# A nanobody against Nosema thioredoxin, side chain by side chain

A proline sits just before the Cys-Gly-Pro-Cys redox motif of Nosema thioredoxin, offering a binder a small, rigid ring to lean on.

Target: MPLTVYKYAKKEQVEEKIKSLQTGAVIVFGIRPCGPCTVLESFINSWRPEISINLFELKAPEFEDMEDYRKKFDLKLFPTVSIVDKNMKIVETQIIPGGNKNVFINLVMKHKSLFE

Starting nanobody: QVQLVESGGGSVQAGGSLRLSCAASGYTISDLVIGWFRQAPGKEREGVAALDAREGYKYYADSVKGRFTVSLDNAKNTVYLQMNSLKPEDTALYYCAAVDYDYSAGRFPDGYDYWGQGTQVTVSA

Predicted starting complex, target first:
């Protein structure tokens, strides 16, 4: 099953795409500099999940609206991952220490019903 | 606990240079992300630079790009901020801050766990 990764610069693009998908989404927040963000991003690039997942990789400064999303998602440390439903309501948010793939996979798969 | 001590502040005329030091103890500096922040009177603390000391990745605020450089001396457990072409608007109290390498806070000060006391930089016209 494919993992689809979206990389947008603007929050409006993210919000419009999530609305159009009519499923939950995974949002991965990163920042420069961030070694553990790079670790997690490298894993995501190789990851082949058993279910279809729509994932948004949002990394400051390329993602220009991080200040707005820091407030919305209560972000303090990176990398952080949020699971949102089809209406972009926050279901769960976790900091992913060290970019640990097992913490990331466990968070995403805990909410797999949102992607089906 | 990580302790951070800044030094190297002072007074300089516009166009001059200063090098700030952030010496860490209680932790190996390559296990930290180091941020440099500044705060002018009556203003909020703002991020000016950051360094991932393990991988060497660097960030600079737009207002200082091309003028400020971060660097690392692992042997001295110290990060430096070289400030060139200083302007009066660079006048501020400068802080270094750190967080464990397992995370990053970049330019966002509320994610840093450890803070130095600050060193004053004054740039006269």
């Amino acid at each position: 099953m494919p993992l689809t990764v979206y990389k947008y610069a603007k929050k409006e693009q993210v919000e419009e795409k999530i609305k159009s998908l009519q499923t939950g989404a995974v949002i991965v927040f990163g920042i420069r500099p961030c070694g553990p963000c790079t670790v997690l991003e490298s894993f995501i690039n190789s990851w082949r999940p058993e279910i279809s997942i729509n994932l948004f990789e949002l990394k400051a400064p390329e993602f220009e609206d991080m200040e707005d999303y820091r407030k919305k998602f209560d972000l303090k440390l990176f990398p952080t991952v949020s699971i949102v439903d089809k209406n972009m309501k926050i279901v769960e948010t976790q900091i992913i220490p060290g970019g640990n793939k097992n913490v990331f996979i466990n968070l995403v798969m805990k909410h797999k019903s949102l992607f089906e | 606990q990580v302790q951070l001590v800044e030094s190297g502040g002072g007074s300089v005329q516009a166009g001059g240079s200063l090098r700030l030091s952030c010496a860490a103890s209680g932790y190996t500096i390559s296990d930290l992300v180091i941020g440099w922040f500044r705060q002018a009177p009556g203003k909020e603390r703002e991020g000016v630079a950051a360094l991932d000391a393990r991988e060497g990745y660097k960030y600079y605020a737009d207002s200082v790009k091309g003028r400020f450089t971060v660097s690392l001396d692992n042997a001295k457990n110290t990060v430096y901020l070289q400030m060139n072409s200083l302007k009066p608007e660079d006048t501020a109290l400068y802080y270094c801050a750190a967080v464990d390498y397992d995370y990053s806070a970049g330019r966002f000060p509320d994610g840093y766990d450890y803070w130095g006391q600050g060193t004053q930089v004054t740039v006269s016209a």

All structures and outcomes here are model predictions, and experiments might disagree. Numbering runs sequentially along each chain, without an antibody scheme. Mutations are always in the binder, and each variant is compared with the parent, the best design so far.

## Around the active-site loop

The binder's Ser104, in CDR3, touches target Cys34 and hydrogen-bonds to the backbone at Pro33 and Phe78; Arg107 grazes target Ile31. What's the verdict on serine 104 to phenylalanine with arginine 107 to leucine?

Result: Unfavourable, with weaker predicted binding. No reliable pose emerges. Losing the hydroxyl and crowding the loop with a ring may both hurt.

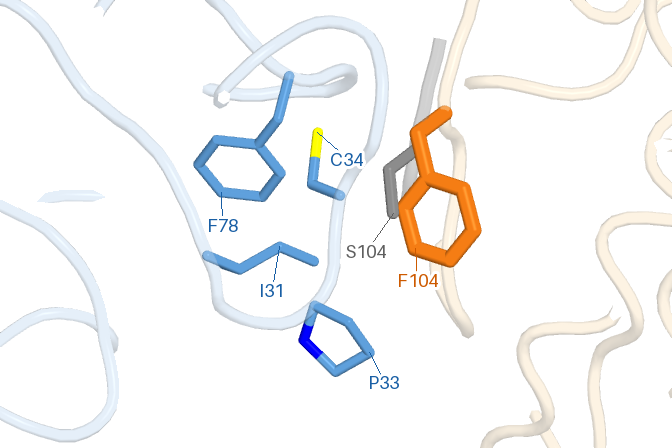
Serine 104 to phenylalanine near Pro33, Cys34 and Phe78, with the old side chain gray, the new one orange and target residues blue. The close-ups each come from a single predicted structure, whose polar contacts are dashed; the text follows the consensus of the predictions, so the two can differ.

Next come aspartate 52 to alanine, tyrosine 101 to asparagine, phenylalanine 108 to proline and glycine 111 to tyrosine. On the target, Asp52 meets Pro33 and Gly35, Tyr101 covers Gly35 and Pro36, Phe108 spans Ile31, Met66, Glu67, Arg70 and Phe78, and Gly111 skims Lys76 and Leu77. Would these mutations tighten or loosen the grip?

Result: Loosen it, the model predicts. The pose becomes uncertain, plausibly because two aromatic contacts go at once.

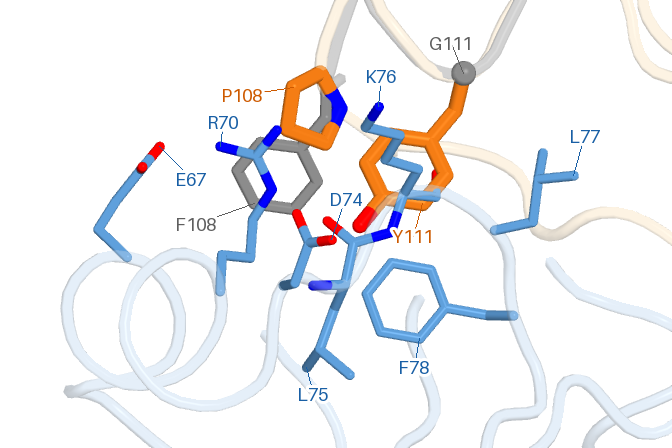
Phenylalanine 108 to proline and glycine 111 to tyrosine, overlaid on the parent's pose near Arg70, Lys76 and Leu77.

Like Asp52 and Ser104, the binder's Tyr59 lies by target Pro33, though only glancingly. Does a variant with aspartate 52 to histidine, tyrosine 59 to leucine and serine 104 to leucine bind more tightly?

Result: No; predicted binding is weaker, without a dependable pose. Both bulky replacements for Ser104 accompany losses, suggesting a snug polar niche, though neither is tested alone.

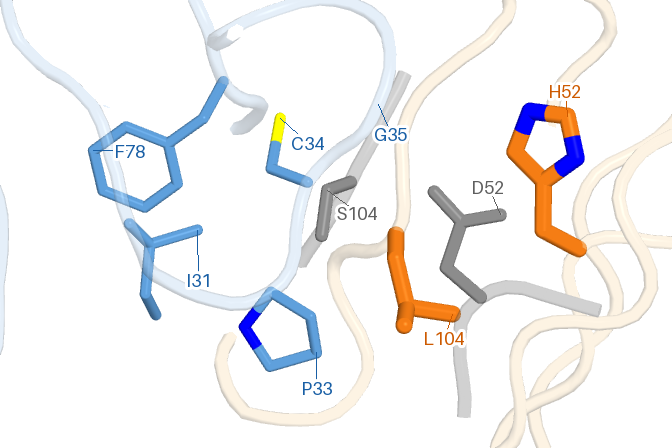
Serine 104 to leucine and aspartate 52 to histidine beside Pro33, Cys34 and Gly35.

## The Gly98 backbone and the Ile31 patch

The binder's Asp102 rests on target Gly98, their backbones hydrogen-bonded, while Phe108 lies between target Ile31 and Arg70. Do aspartate 102 to glutamine and phenylalanine 108 to tyrosine improve, impair or maintain binding?

Result: They likely improve it greatly, and this variant becomes the parent. Gln102 keeps the backbone bond, and Tyr108 contacts target Arg70 and Phe78. Packing actually thins, including at both target prolines, so the contacts don't explain the gain.

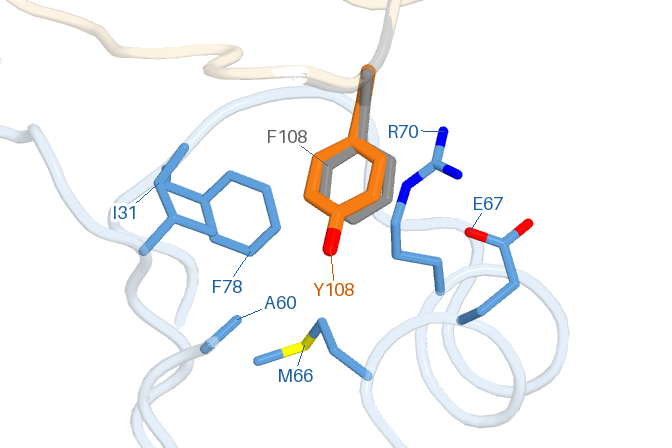
Phenylalanine 108 to tyrosine among Ile31, Met66, Arg70 and Phe78.

Now Asp52 only brushes target Gly35, Lys58 grazes Pro33, Gln102 bonds to Gly98, and Arg107 has no lasting partner. Aspartate 52 to threonine, lysine 58 to threonine, glutamine 102 to aspartate and arginine 107 to tryptophan: keep or toss?

Result: Keep; predicted binding improves greatly, giving a new parent. Trp107 lies against target Ile31, Ala60 and Pro61, Thr52 meets Pro33, and Asp102 covers Pro97 and Gly98. Binder Tyr101 regains Gly35 and Pro36. Covering nonpolar surface probably helps, though no single mutation can claim the credit.

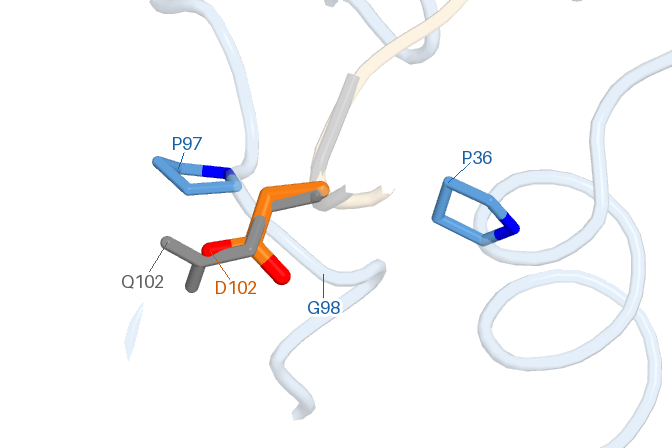
Glutamine 102 to aspartate beside Pro97 and Gly98.

With Thr52 on target Pro33 and Asp102 on Pro97 and Gly98, could threonine 52 to aspartate and aspartate 102 to glutamine weaken the interaction?

Result: Yes, it likely weakens sharply. Gln102 retains the same contacts, but Asp52 leaves target Pro33, and binder Ala50 and Tyr101 lose their packing too. This points tentatively to position 52, where a carboxylate seems to suit the proline less than threonine does.

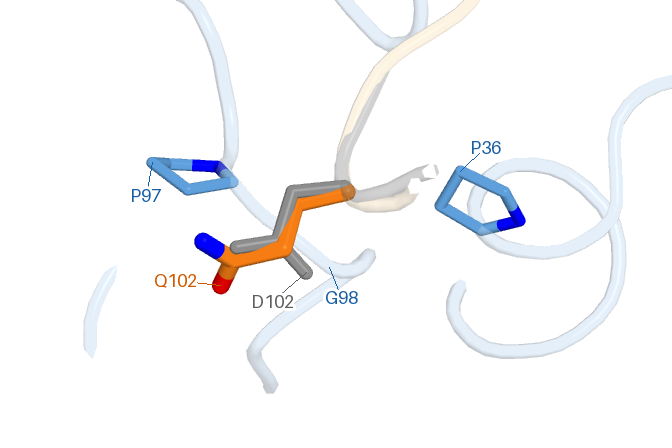
Aspartate 102 to glutamine near Pro36, Pro97 and Gly98.

What's the verdict on threonine 52 to serine, arginine 54 to glycine, aspartate 102 to glycine and tryptophan 107 to phenylalanine? Arg54 has no steady partner; the others hold target Pro33, Pro97 and Gly98, and the Ile31 patch, respectively.

Result: Unfavourable, with much weaker predicted binding and no settled pose. Every side chain shrinks, and the glycines may make the loops floppier.

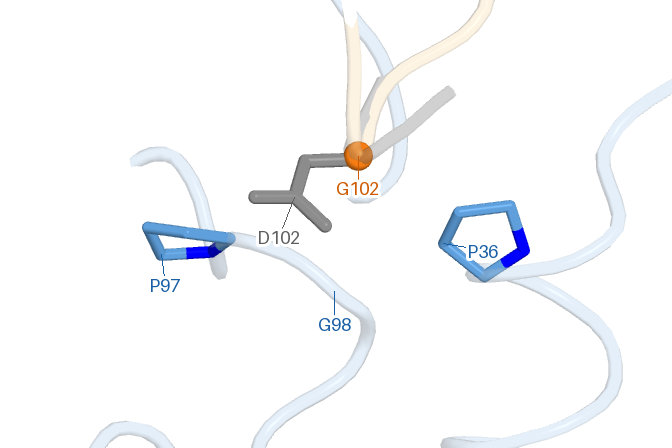
Aspartate 102 to glycine opposite Pro97 and Gly98.

The binder's Ala50 touches target Pro33, Asp102 holds Pro97 and Gly98, Ala105 skims Ile31 and Lys76 through Phe78, and Tyr108 covers Ile31, Met66 and Arg70. Would alanine 50 to leucine, aspartate 102 to serine, alanine 105 to leucine and tyrosine 108 to threonine tighten or loosen the grip?

Result: Loosen it considerably, by prediction. The model cannot place this variant confidently. The leucines may crowd tight spaces, while threonine cannot match a ring's reach.

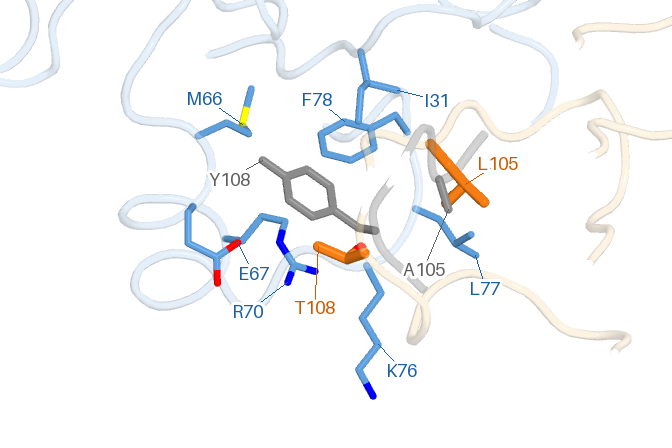
Alanine 105 to leucine and tyrosine 108 to threonine, overlaid on the parent's pose near Ile31, Arg70 and Phe78.

## The Pro33 face and its neighbours

In CDR2, Thr52 contacts target Pro33 and Tyr57 contacts Gly35. Does the variant with threonine 52 to leucine and tyrosine 57 to serine bind more tightly?

Result: No; computed binding is far weaker. Leu52 reaches target Pro33 and Cys34, but Ser57 loses touch, Tyr101 slips off Gly35 and Pro36, and Trp107 leaves Ile31. The longer leucine may displace its neighbours, or the missing ring may matter.

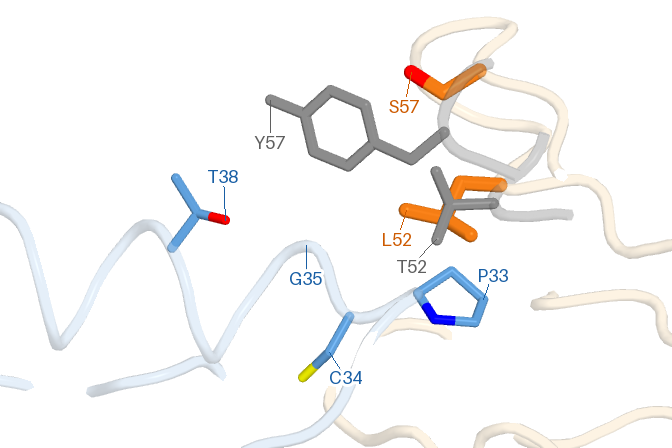
Threonine 52 to leucine and tyrosine 57 to serine around Pro33, Cys34 and Gly35.

The binder's Leu51 barely reaches target Pro33, whereas Tyr103 nestles against Leu77, Ile95 and Pro97. Do leucine 51 to methionine and tyrosine 103 to asparagine improve, impair or maintain binding?

Result: They likely impair it severely, leaving no convincing pose. Asparagine is the stronger suspect, being too short and polar to cover that greasy surface.

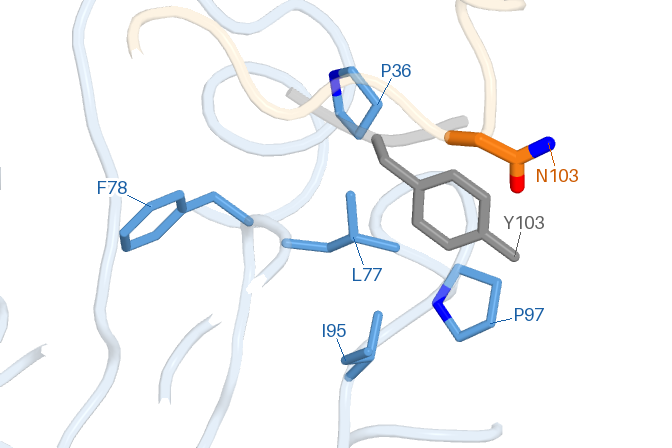
Tyrosine 103 to asparagine facing Leu77, Ile95 and Pro97.

The binder's Tyr59 now rests on target Pro33, and Asp110 forms a salt bridge with Arg70. Tyrosine 59 to aspartate and aspartate 110 to tyrosine: keep or toss?

Result: Toss; predicted binding worsens markedly. Asp59 gains a salt bridge to target Arg32, but Tyr110 merely leans on Arg70, and Trp107 loses Ile31 and Ala60. The new charge pair apparently cannot repay those losses.

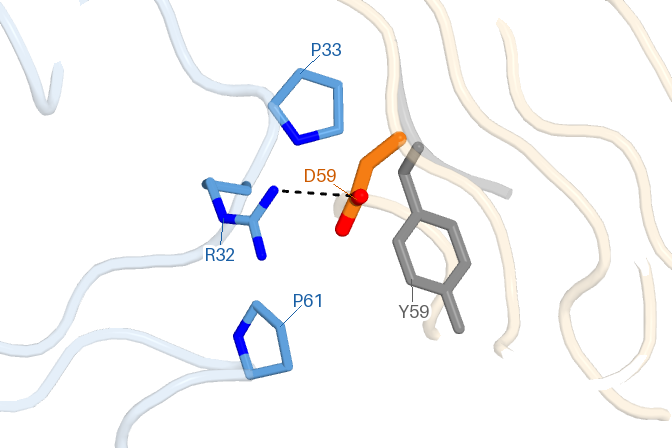
Tyrosine 59 to aspartate near Arg32, Pro33 and Pro61.

## The Met66 and Arg70 helix

Could leucine 51 to valine, tyrosine 57 to phenylalanine and tyrosine 108 to phenylalanine weaken the interaction? On the target, Leu51 grazes Pro33, Tyr57 touches Gly35, and Tyr108 covers Ile31, Met66 and Arg70.

Result: Unlikely; binding is predicted to strengthen, and this becomes the parent. Val51 and Phe108 keep their predecessors' contacts, while Phe57 shifts onto target Pro33. An aromatic ring against proline is a favourable pairing that may explain the gain.

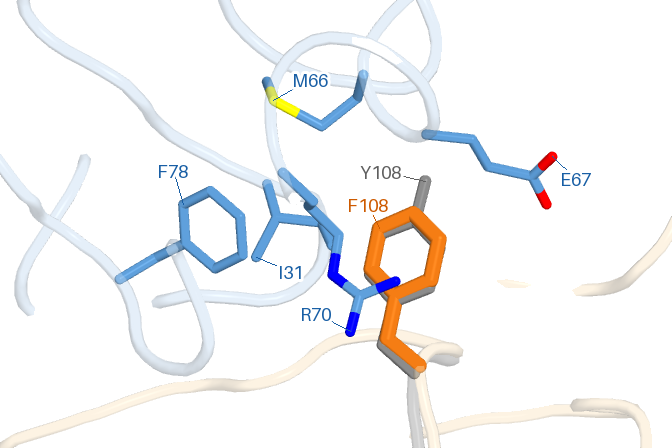
Tyrosine 108 to phenylalanine beside Ile31, Met66 and Arg70.

What's the verdict on phenylalanine 108 to leucine with glycine 111 to lysine? Phe108 spans target Ile31, Met66 and Arg70, and Gly111 skims Lys76 and Leu77.

Result: Unfavourable, with far weaker predicted binding and an unresolved pose. Leucine lacks the flat face, and lysine brings bulk and positive charge toward target Lys76.

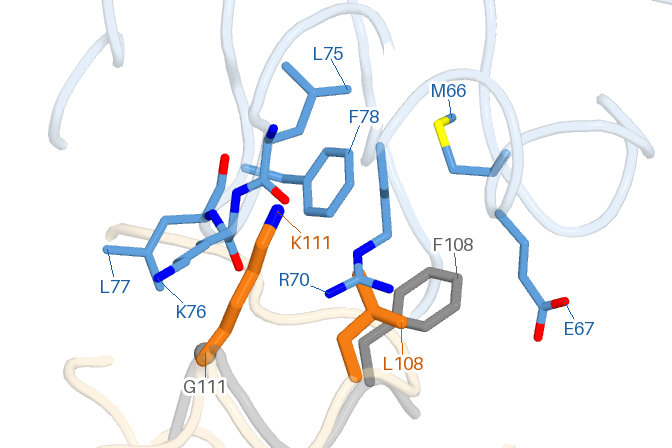
Phenylalanine 108 to leucine and glycine 111 to lysine, overlaid on the parent's pose near Arg70, Lys76 and Leu77.

The binder's Thr52 and, faintly, Thr58 touch target Pro33; Tyr101 covers Gly35 and Pro36, and Phe108 adjoins the helix. Would threonine 52 to phenylalanine, threonine 58 to tyrosine, tyrosine 101 to serine and phenylalanine 108 to tyrosine tighten or loosen the grip?

Result: Loosen it greatly, the model suggests. Phe52 spreads from target Pro33 to Pro36, and Tyr108 hydrogen-bonds to Glu67. Yet Ser101 hardly reaches Pro36, Ala50 and Phe57 lose Pro33, and Trp107 loses Ile31. Since Tyr108 features in earlier gains, the trouble probably lies elsewhere.

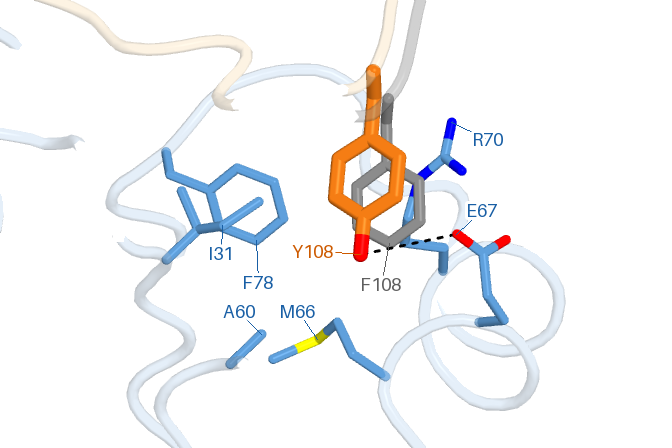
Phenylalanine 108 to tyrosine near Glu67, Arg70 and Phe78.

Does a variant with threonine 52 to aspartate, tyrosine 101 to phenylalanine, phenylalanine 108 to arginine and glycine 111 to arginine bind more tightly? These positions face target Pro33, Pro36, Arg70 and Lys76, respectively.

Result: No; predicted binding is much weaker, with no trustworthy pose. Both arginines approach positive target residues, so repulsion is plausible.

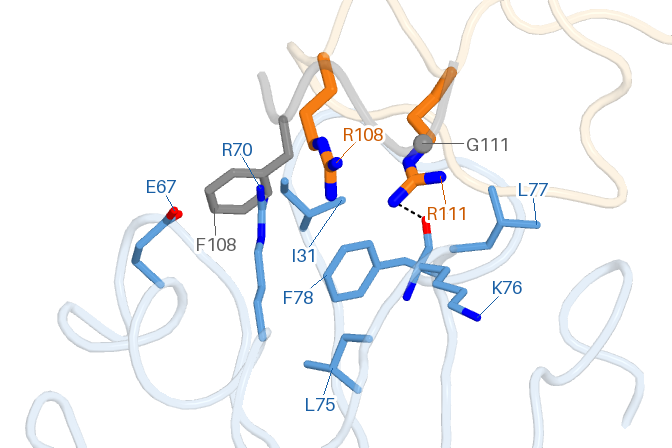
Phenylalanine 108 to arginine and glycine 111 to arginine near Arg70 and Lys76.

## What this target wants

The best design carries Val51, Thr52, Phe57, Thr58 and Trp107, with Asp102 and Phe108 restored. It has a confidently modelled interface and is predicted to bind far better than the start.

Final nanobody: QVQLVESGGGSVQAGGSLRLSCAASGYTISDLVIGWFRQAPGKEREGVAAVTAREGFTYYADSVKGRFTVSLDNAKNTVYLQMNSLKPEDTALYYCAAVDYDYSAGWFPDGYDYWGQGTQVTVSA

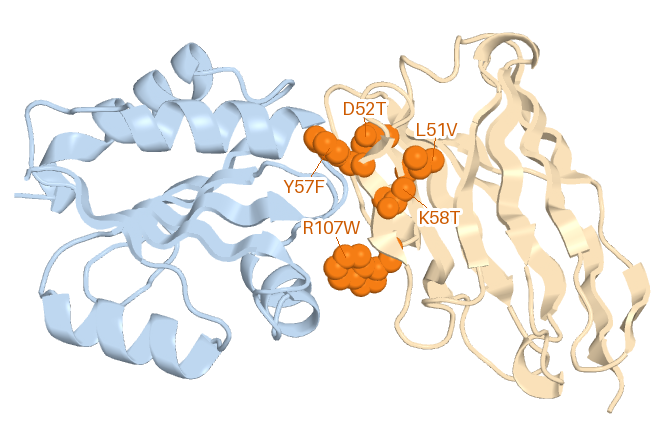
The final complex, with the target pale blue, the binder pale orange and side chains that differ from the start as orange spheres.

The predictions favor surrounding target Pro33 with a small Ala50, a compact Thr52 and an aromatic Phe57. In CDR3 they favor rings: Tyr101 over target Gly35 and Pro36, Tyr103 on Leu77, Ile95 and Pro97, Trp107 on Ile31, Ala60 and Pro61, and phenylalanine or tyrosine at 108 against Met66 and Arg70. The polar anchors are Ser104, the backbone of position 102 at target Gly98, and Asp110 paired with target Arg70.

They disfavor bulk at binder positions 52, 104 and 111, stripping away the rings, and positive charge near target Arg70 and Lys76. Because every variant combines mutations, these preferences remain inferences.